# A minibinder against a Nudix hydrolase domain-containing protein

The target was a Nudix hydrolase domain-containing protein.

Target sequence: MPTEPLRNEFPGRPVPAVGAIVFRGDAVLLVKRGREPNKGRWSLPGGSLETGETVEAAAVREAREETGVVARALRPAFVGDYVSRDPDGRVRWHYVLIDVLCEYVSGEAVPATDAEEARFVPLRELGDYDVTPTAVEAIGRAAGMRVP

Starting binder: MKLIELLKKAAEEIKDEEDLEKIIKELEELGEETENEAYYFGAALLAVAEREGKSAEEIKEILEKYKDVIEELEKQ

Predicted complex (target, then binder):
């Protein structure tokens, strides 16, 4: 039970959050979240956009920070909303999600910072993981953007 | 039958966790047999929606929302 708000909880304005969609072969890079919201669920590596940072740079930074994977940004693939309310109807979380399609360069997925686990998950197994709804959507859209 | 219609039918047939696991496995097998990633995406959408407690009608609405993604993946 927190006595103070968590980072970005009950925000005064929407928070831009950037995720990295890194495919390696037929697998996508996922992390098991170590903090709220959606703690314990699988999602894209990502975090808040920093002042002065482009979304492309943020995606690359977050992939490296959370997983050690080195990636190169190609282009944004998905923009979405994550809005969660408390029982009183007050907005508890509000993220504008910007997920960037990235090219894998190097590295093995190793959890770091807030991530509990990090893994390249084969797309054929995506339905076996408890992946957040917005991450599933982003992965599907990005997969359709890959050159056959 | 187009994949989106197959997925909508599957959404109506899932009544419990055993049904969900069976349907996901069948979709994964079909995706492997046809070399079509749209089945994997469809399985993931069904799994997420069922875990979120969505009704069959809500799941069909979600599938329709992502029809363009499903169709794009089928072209590969």
């Amino acid at each position: 039970m927190p006595t103070e708000p968590l980072r970005n909880e009950f925000p005064g304005r929407p928070v831009p959050a950037v995720g990295a969609i890194v495919f390696r072969g037929d697998a996508v890079l996922l992390v098991k979240r170590g903090r709220e919201p959606n703690k314990g669920r699988w999602s894209l590596p990502g975090g808040s956009l920093e002042t002065g940072e482009t979304v492309e740079a943020a995606a690359v930074r977050e992939a490296r920070e959370e997983t050690g994977v080195v990636a190169r940004a190609l282009r944004p693939a998905f923009v979405g909303d994550y809005v969660s309310r408390d029982p009183d109807g007050r907005v508890r979380w509000h993220y504008v999600l910007i997920d960037v399609l990235c090219e894998y360069v190097s590295g093995e997925a190793v959890p770091a910072t807030d991530a509990e686990e990090a893994r390249f998950v084969p797309l054929r197994e995506l339905g076996d993981y408890d992946v957040t709804p917005t991450a599933v959507e982003a992965i599907g859209r990005a997969a359709g953007m890959r050159v056959p | 039958m187009k994949l989106i219609e197959l997925l909508k039918k599957a959404a109506e047939e899932i009544k419990d966790e055993e049904d969900l696991e069976k349907i996901i496995k069948e979709l994964e097998e079909l995706g492997e047999e046809t070399e079509n990633e749209a089945y994997y995406f469809g399985a993931a959408l069904l799994a997420v929606a069922e875990r979120e407690g969505k009704s069959a009608e809500e799941i069909k609405e979600i599938l329709e929302k992502y029809k363009d993604v499903i169709e794009e993946l089928e072209k590969q």

None of these binders was made or assayed; all structures and binding effects are predictions.

## Around target Arg124 and Val136

The first variant carried K22Y/E28Q/E32D, and computed binding went up. Binder Glu28, in helix 2, had sat near the like charge of target Asp128. Gln28 instead hydrogen-bonded to Asp128 and the Arg124 backbone, plausibly relieving repulsion, though no swap was tested alone. Binder Asp32 preserved a salt bridge to Arg124, and position 22 made no lasting contact. This became the baseline.

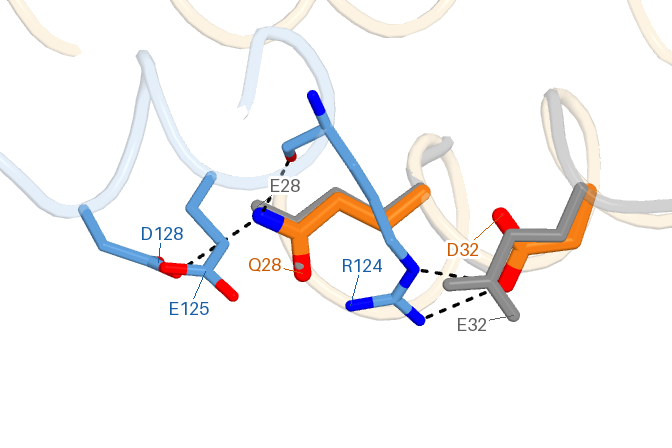
E28Q/E32D with target Arg124, Glu125 and Asp128, showing old side chains in gray, new ones in orange and target residues in blue. Each close-up shows one of several predicted models, with close polar atoms joined by dashes; the discussion ignores those that don't recur across predictions.

With D32E/L45E, computed binding fell sharply. Binder Glu32 still paired with target Arg124, but Glu45, in helix 3, hardly reached target Val136, against which the leucine had rested. Binder Tyr66 also lost target Glu137. Placing a carboxylate beside a nonpolar surface seemed the likelier cost.

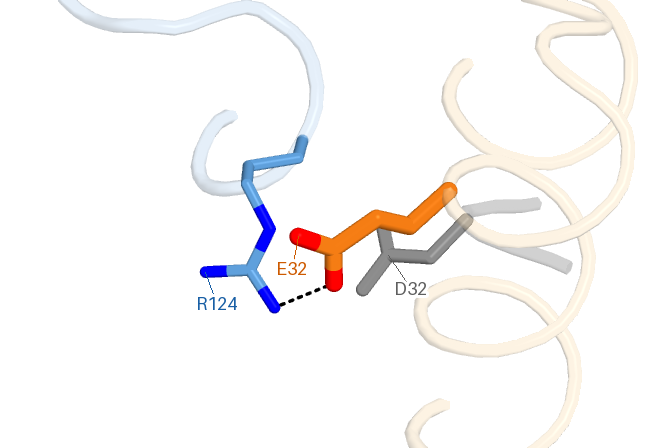
D32E beside target Arg124.

D32G/E52D sent computed binding far down. Binder Gly32 gave up the salt bridge and packing with target Arg124, while the shorter Asp52 kept its bridge to target Arg41 but lost Pro133. Either loss could have mattered, as could glycine's tendency to loosen helices.

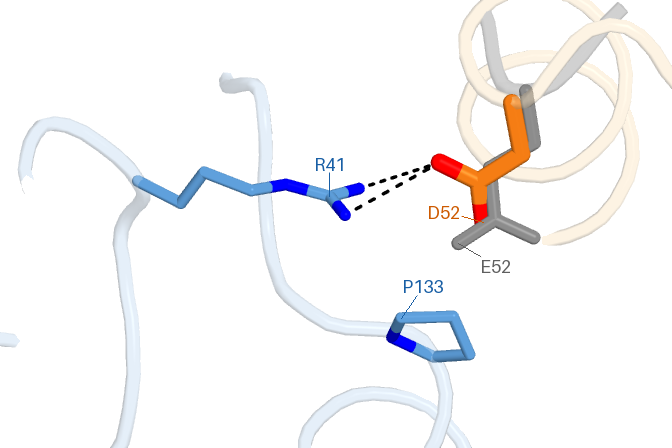
E52D with target Arg41 and Pro133.

The swaps K2S/Q28E/D32I lowered computed binding greatly. No reliable bound arrangement emerged, so contacts could not explain the result. Chemically, the variant restored an acid where the binder had faced target Asp128 and removed the one that had paired with Arg124.

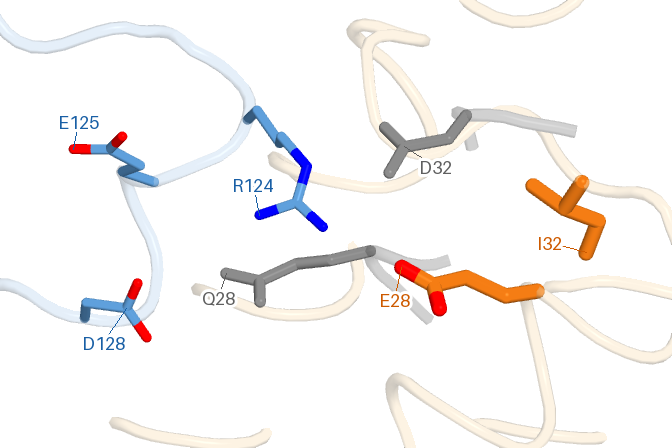
Q28E/D32I laid onto the baseline's pose, with target Arg124, Glu125 and Asp128.

After E29D/L45G, computed binding dropped steeply. Binder Asp29 gained a salt bridge to target Arg124, but Gly45 had no side chain to cover Val136, and the binder's helix 4 lost polar links to target Glu137 and Arg141. The added ion pair apparently could not make up for these losses.

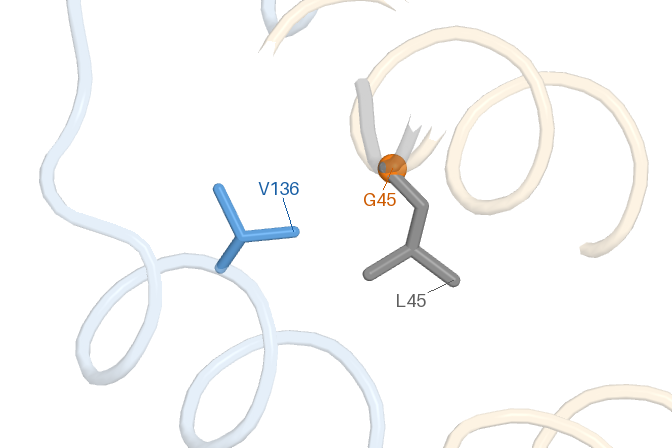
L45G opposite target Val136.

## The polar edges and the binder's helix 4

V48S/E52Q/V69L raised computed binding. Binder Val48 had lain against target Pro133 and Val136; Ser48 hydrogen-bonded to target Arg41 and the Val131 backbone, suggesting that a small hydroxyl suited this edge. Binder Gln52 leaned on Arg41 without the former salt bridge, and Leu69 added contact with target Glu137. Binder Phe41 traded target Val136 for Leu123, Leu126 and Ile139. All three swaps entered the baseline, their separate contributions unresolved.

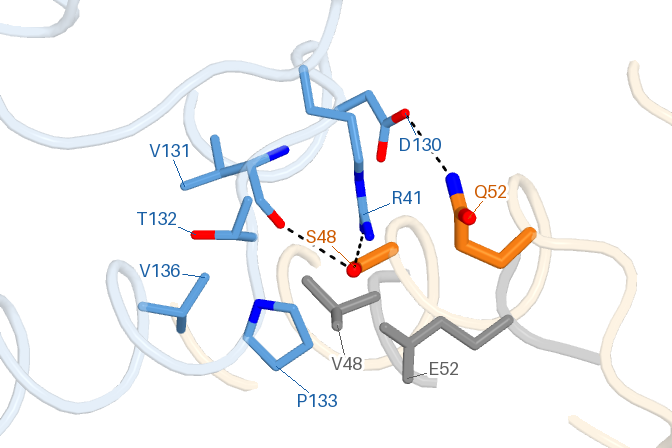
V48S/E52Q with target Arg41, Val131, Pro133 and Val136.

Next came Q28E/E37N/Q52E, and computed binding went down a long way. Binder Glu28 exchanged its hydrogen bonds for an unfavorable approach to target Asp128, and Asn37 lost the salt bridge to target Arg146. Binder Glu52 recovered its bridge to target Arg41, evidently too little compensation.

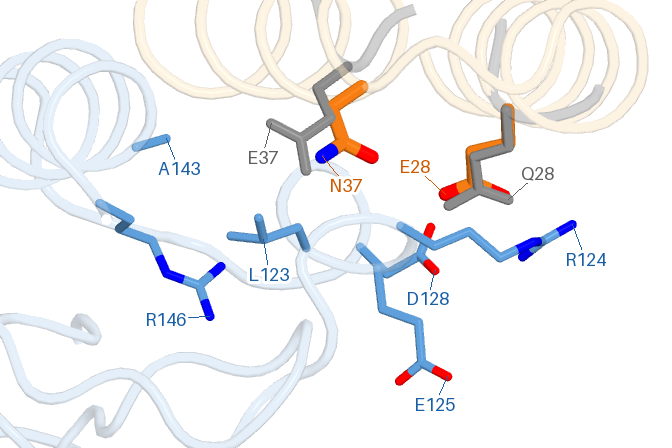
Q28E/E37N with target Leu123, Arg124, Asp128 and Arg146.

With K25R/L69V, computed binding declined. Binder position 25 held no persistent contact before or after. The smaller Val69 lost target Glu137, while binder Asp68 and Leu73 regained target Arg141 and Ala143, respectively. These mixed changes offered no clear explanation.

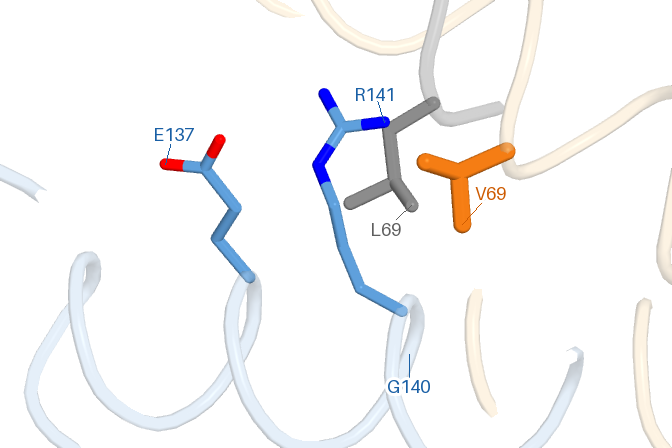
L69V with target Glu137, Gly140 and Arg141.

With E50V/L69V, computed binding rose. This time binder Val69 retained target Glu137, Gly140 and Arg141, and binder Phe41 added target Val136. Since L69V had now accompanied both a fall and a rise, its partner swaps probably made the difference. Binder position 50 did not engage the target, so any effect was presumably indirect. This variant became the baseline.

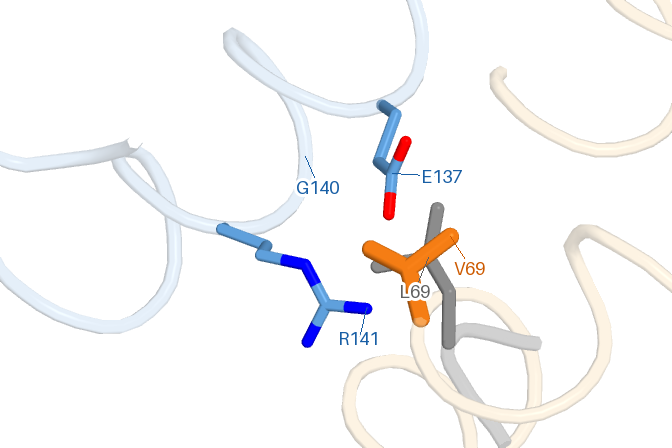
L69V beside target Glu137, Gly140 and Arg141.

## Along the target from Gly127 to Pro133

Q28N/A44V/Q52Y brought computed binding down sharply. The shorter binder Asn28 kept its bond to the target Arg124 backbone but lost Asp128. Binder Val44 added contacts with target Gly127 and Val131, while Tyr52 gained target Pro133 but lost a hydrogen bond to Asp130. Binder Ser48 also released target Arg41. Extra bulk may have come at the expense of polar pairing.

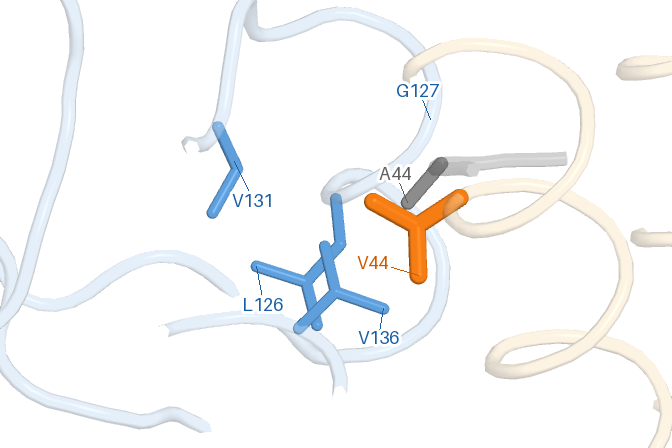
A44V among target Leu126, Gly127, Val131 and Val136.

For Q28E/L45V, computed binding went down. Binder Glu28 formed a salt bridge with target Arg124 but again faced Asp128 without the amide's hydrogen bonds. Binder Val45 only grazed target Val136 and lost Pro133, suggesting that this position needed leucine's reach as well as its nonpolar character.

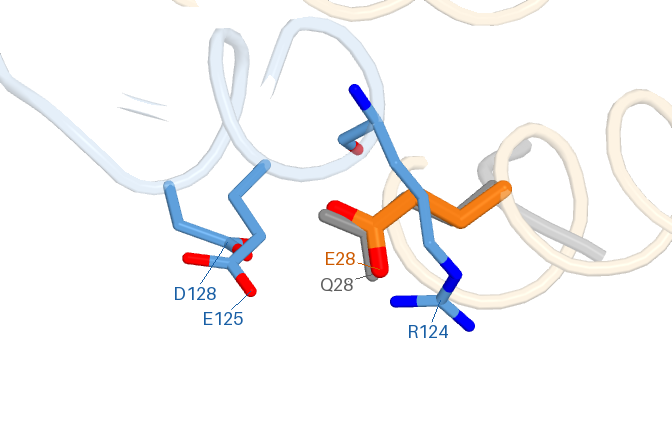
Q28E with target Arg124, Glu125 and Asp128.

The combination A44V/S48V/Y66M reduced computed binding. Binder Val48 touched target Pro133 but could not reproduce serine's hydrogen bonds, and binder Met66 kept only target Glu137. Binder Val44 added target Gly127, while Phe41 withdrew from target Leu123, Leu126 and Ile139. The larger side chains may have altered how helix 3 sat.

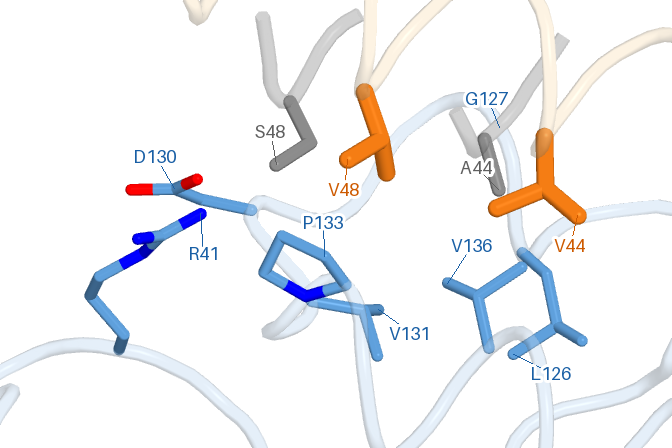
A44V/S48V with target Arg41, Leu126, Gly127, Val131 and Pro133.

Under I24K/Q28R/Y66F, computed binding fell. Binder Lys24 and Arg28 both formed salt bridges with target Asp128, but Arg28 also approached the positive charge of target Arg124. Binder Phe66 lacked tyrosine's contact with target Pro133, and Ser48 lost its bond to target Arg41. The repulsion and lost contacts may have outweighed the new ion pairs.

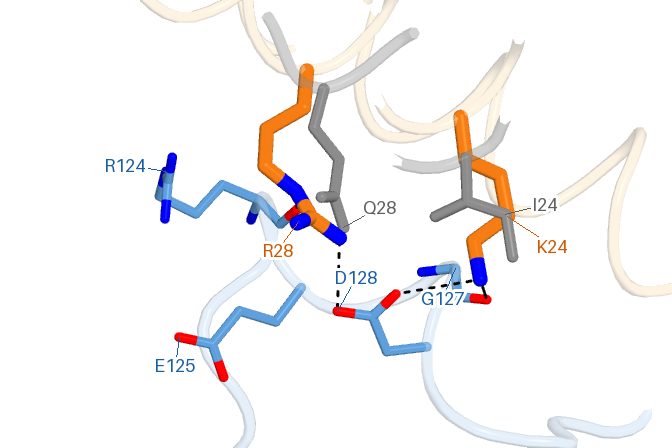
I24K/Q28R with target Arg124, Gly127 and Asp128.

L45M/S48F/V69D produced a large drop in computed binding. Binder Phe48 spread over target Arg41 and Val131 through Pro133 but forfeited serine's hydrogen bonds, and binder Met45 retained only target Val136. Binder Asp69 traded packing for a salt bridge to target Arg141, close to the like charge of Glu137. Any of the three could have contributed.

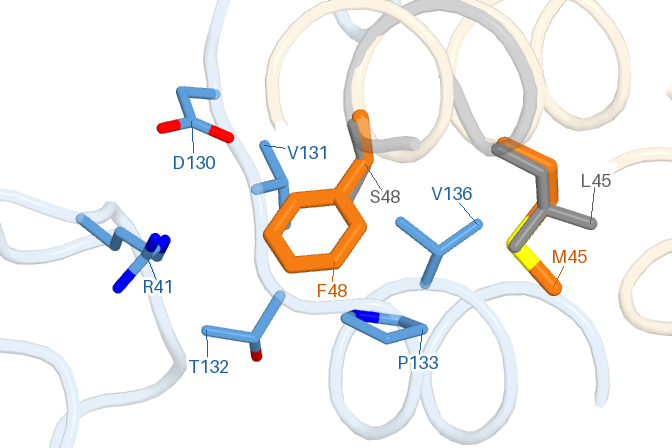
L45M/S48F with target Arg41, Val131, Thr132, Pro133 and Val136.

## The target's Leu123 patch and the surrounding rim

With Y40K/F41Y, computed binding plunged. In the baseline, binder Tyr40 lay against target Leu123 and Arg124, and binder Phe41 occupied the adjoining hydrophobic patch. The variant could not be placed with confidence, leaving its contacts unknown. A charge and an added hydroxyl plausibly suited this largely nonpolar surface poorly.

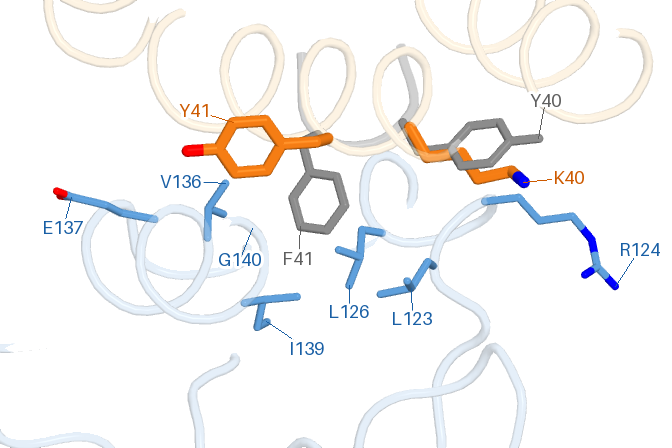
Y40K/F41Y with target Leu123, Arg124, Leu126, Val136 and Ile139.

Q28N/D32M/A43Q took computed binding far lower. Binder Asn28 and Met32 scarcely met target Arg124, losing their predecessors' hydrogen bonds and salt bridge. Binder Gln43 reached target Gly127 better than alanine had, apparently a poor exchange for that polar network.

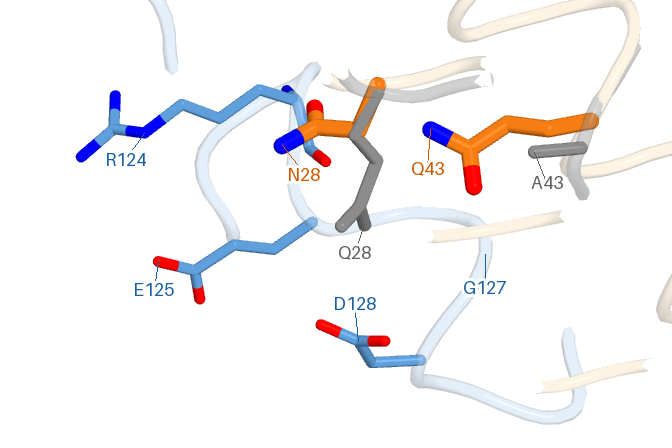
Q28N/A43Q with target Arg124, Gly127 and Asp128.

For E29Q/E37L/Q52Y, computed binding went down steeply. Binder Leu37 touched target Leu123 but surrendered the salt bridge to Arg146, and binder position 29 had little contact to lose. Binder Tyr52 hydrogen-bonded to target Asn38 and Arg41 instead of Asp130. It also met target Pro133 as binder Leu45 and Tyr66 lost that contact, so the ring may have displaced useful packing.

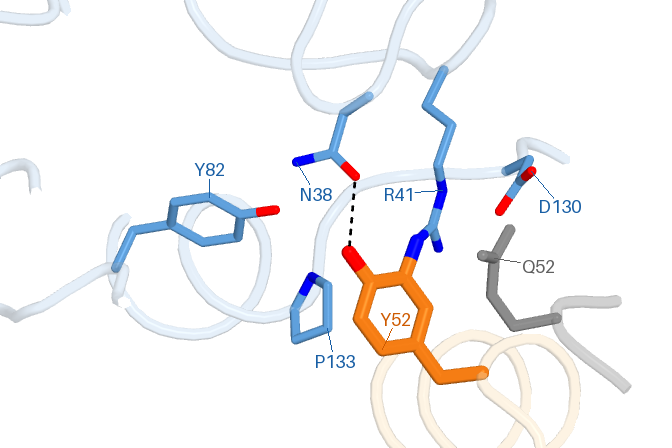
Q52Y with target Asn38, Arg41, Tyr82, Asp130 and Pro133.

## The interface as a whole

The best design was the baseline established by E50V/L69V, with computed binding far above the start. It carried K22Y/E28Q/E32D/V48S/E50V/E52Q, position 69 having returned to valine.

Final binder: MKLIELLKKAAEEIKDEEDLEYIIKELQELGDETENEAYYFGAALLASAVRQGKSAEEIKEILEKYKDVIEELEKQ

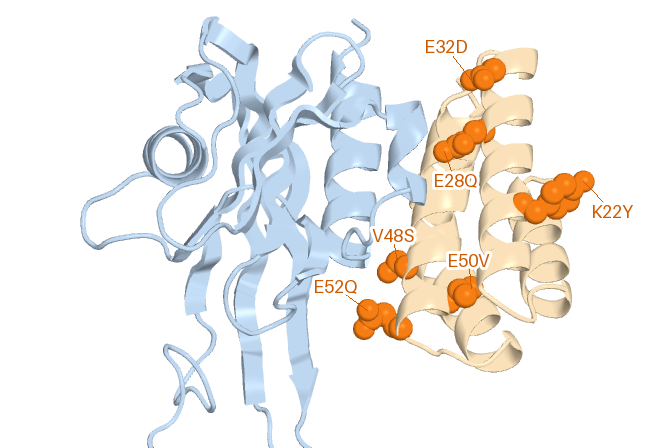
The final complex, with the target in pale blue, the binder in pale orange and side chains that differ from the start as orange spheres.

The predictions favored a nonpolar center on the binder's helix 3: aromatic Tyr40 and Phe41, small Ala44 and full-length Leu45, together covering target Leu123, Leu126, Pro133, Val136 and Ile139. Alongside, binder Tyr66 and Val69 rested on the target's stretch from Pro133 to Arg141.

Around that center, they favored closely fitted polar groups. Binder Gln28 offered a neutral amide between the opposite charges of target Arg124 and Asp128, and acids at binder positions 32 and 37 paired with target Arg124 and Arg146. Binder Ser48 and Gln52 engaged target Arg41, Asp130 and Val131, while binder Arg51, never varied, bonded to the target backbone at Gly127 and Tyr129.

Because swaps always came in groups, these preferences remained inferences. The predictions disfavored variants with a charge or shorter amide at binder position 28, no acid at 32 or 37, more polarity at 40 and 41, a short or charged residue at 45, or extra bulk at 44, 48 or 52, even when new contacts appeared.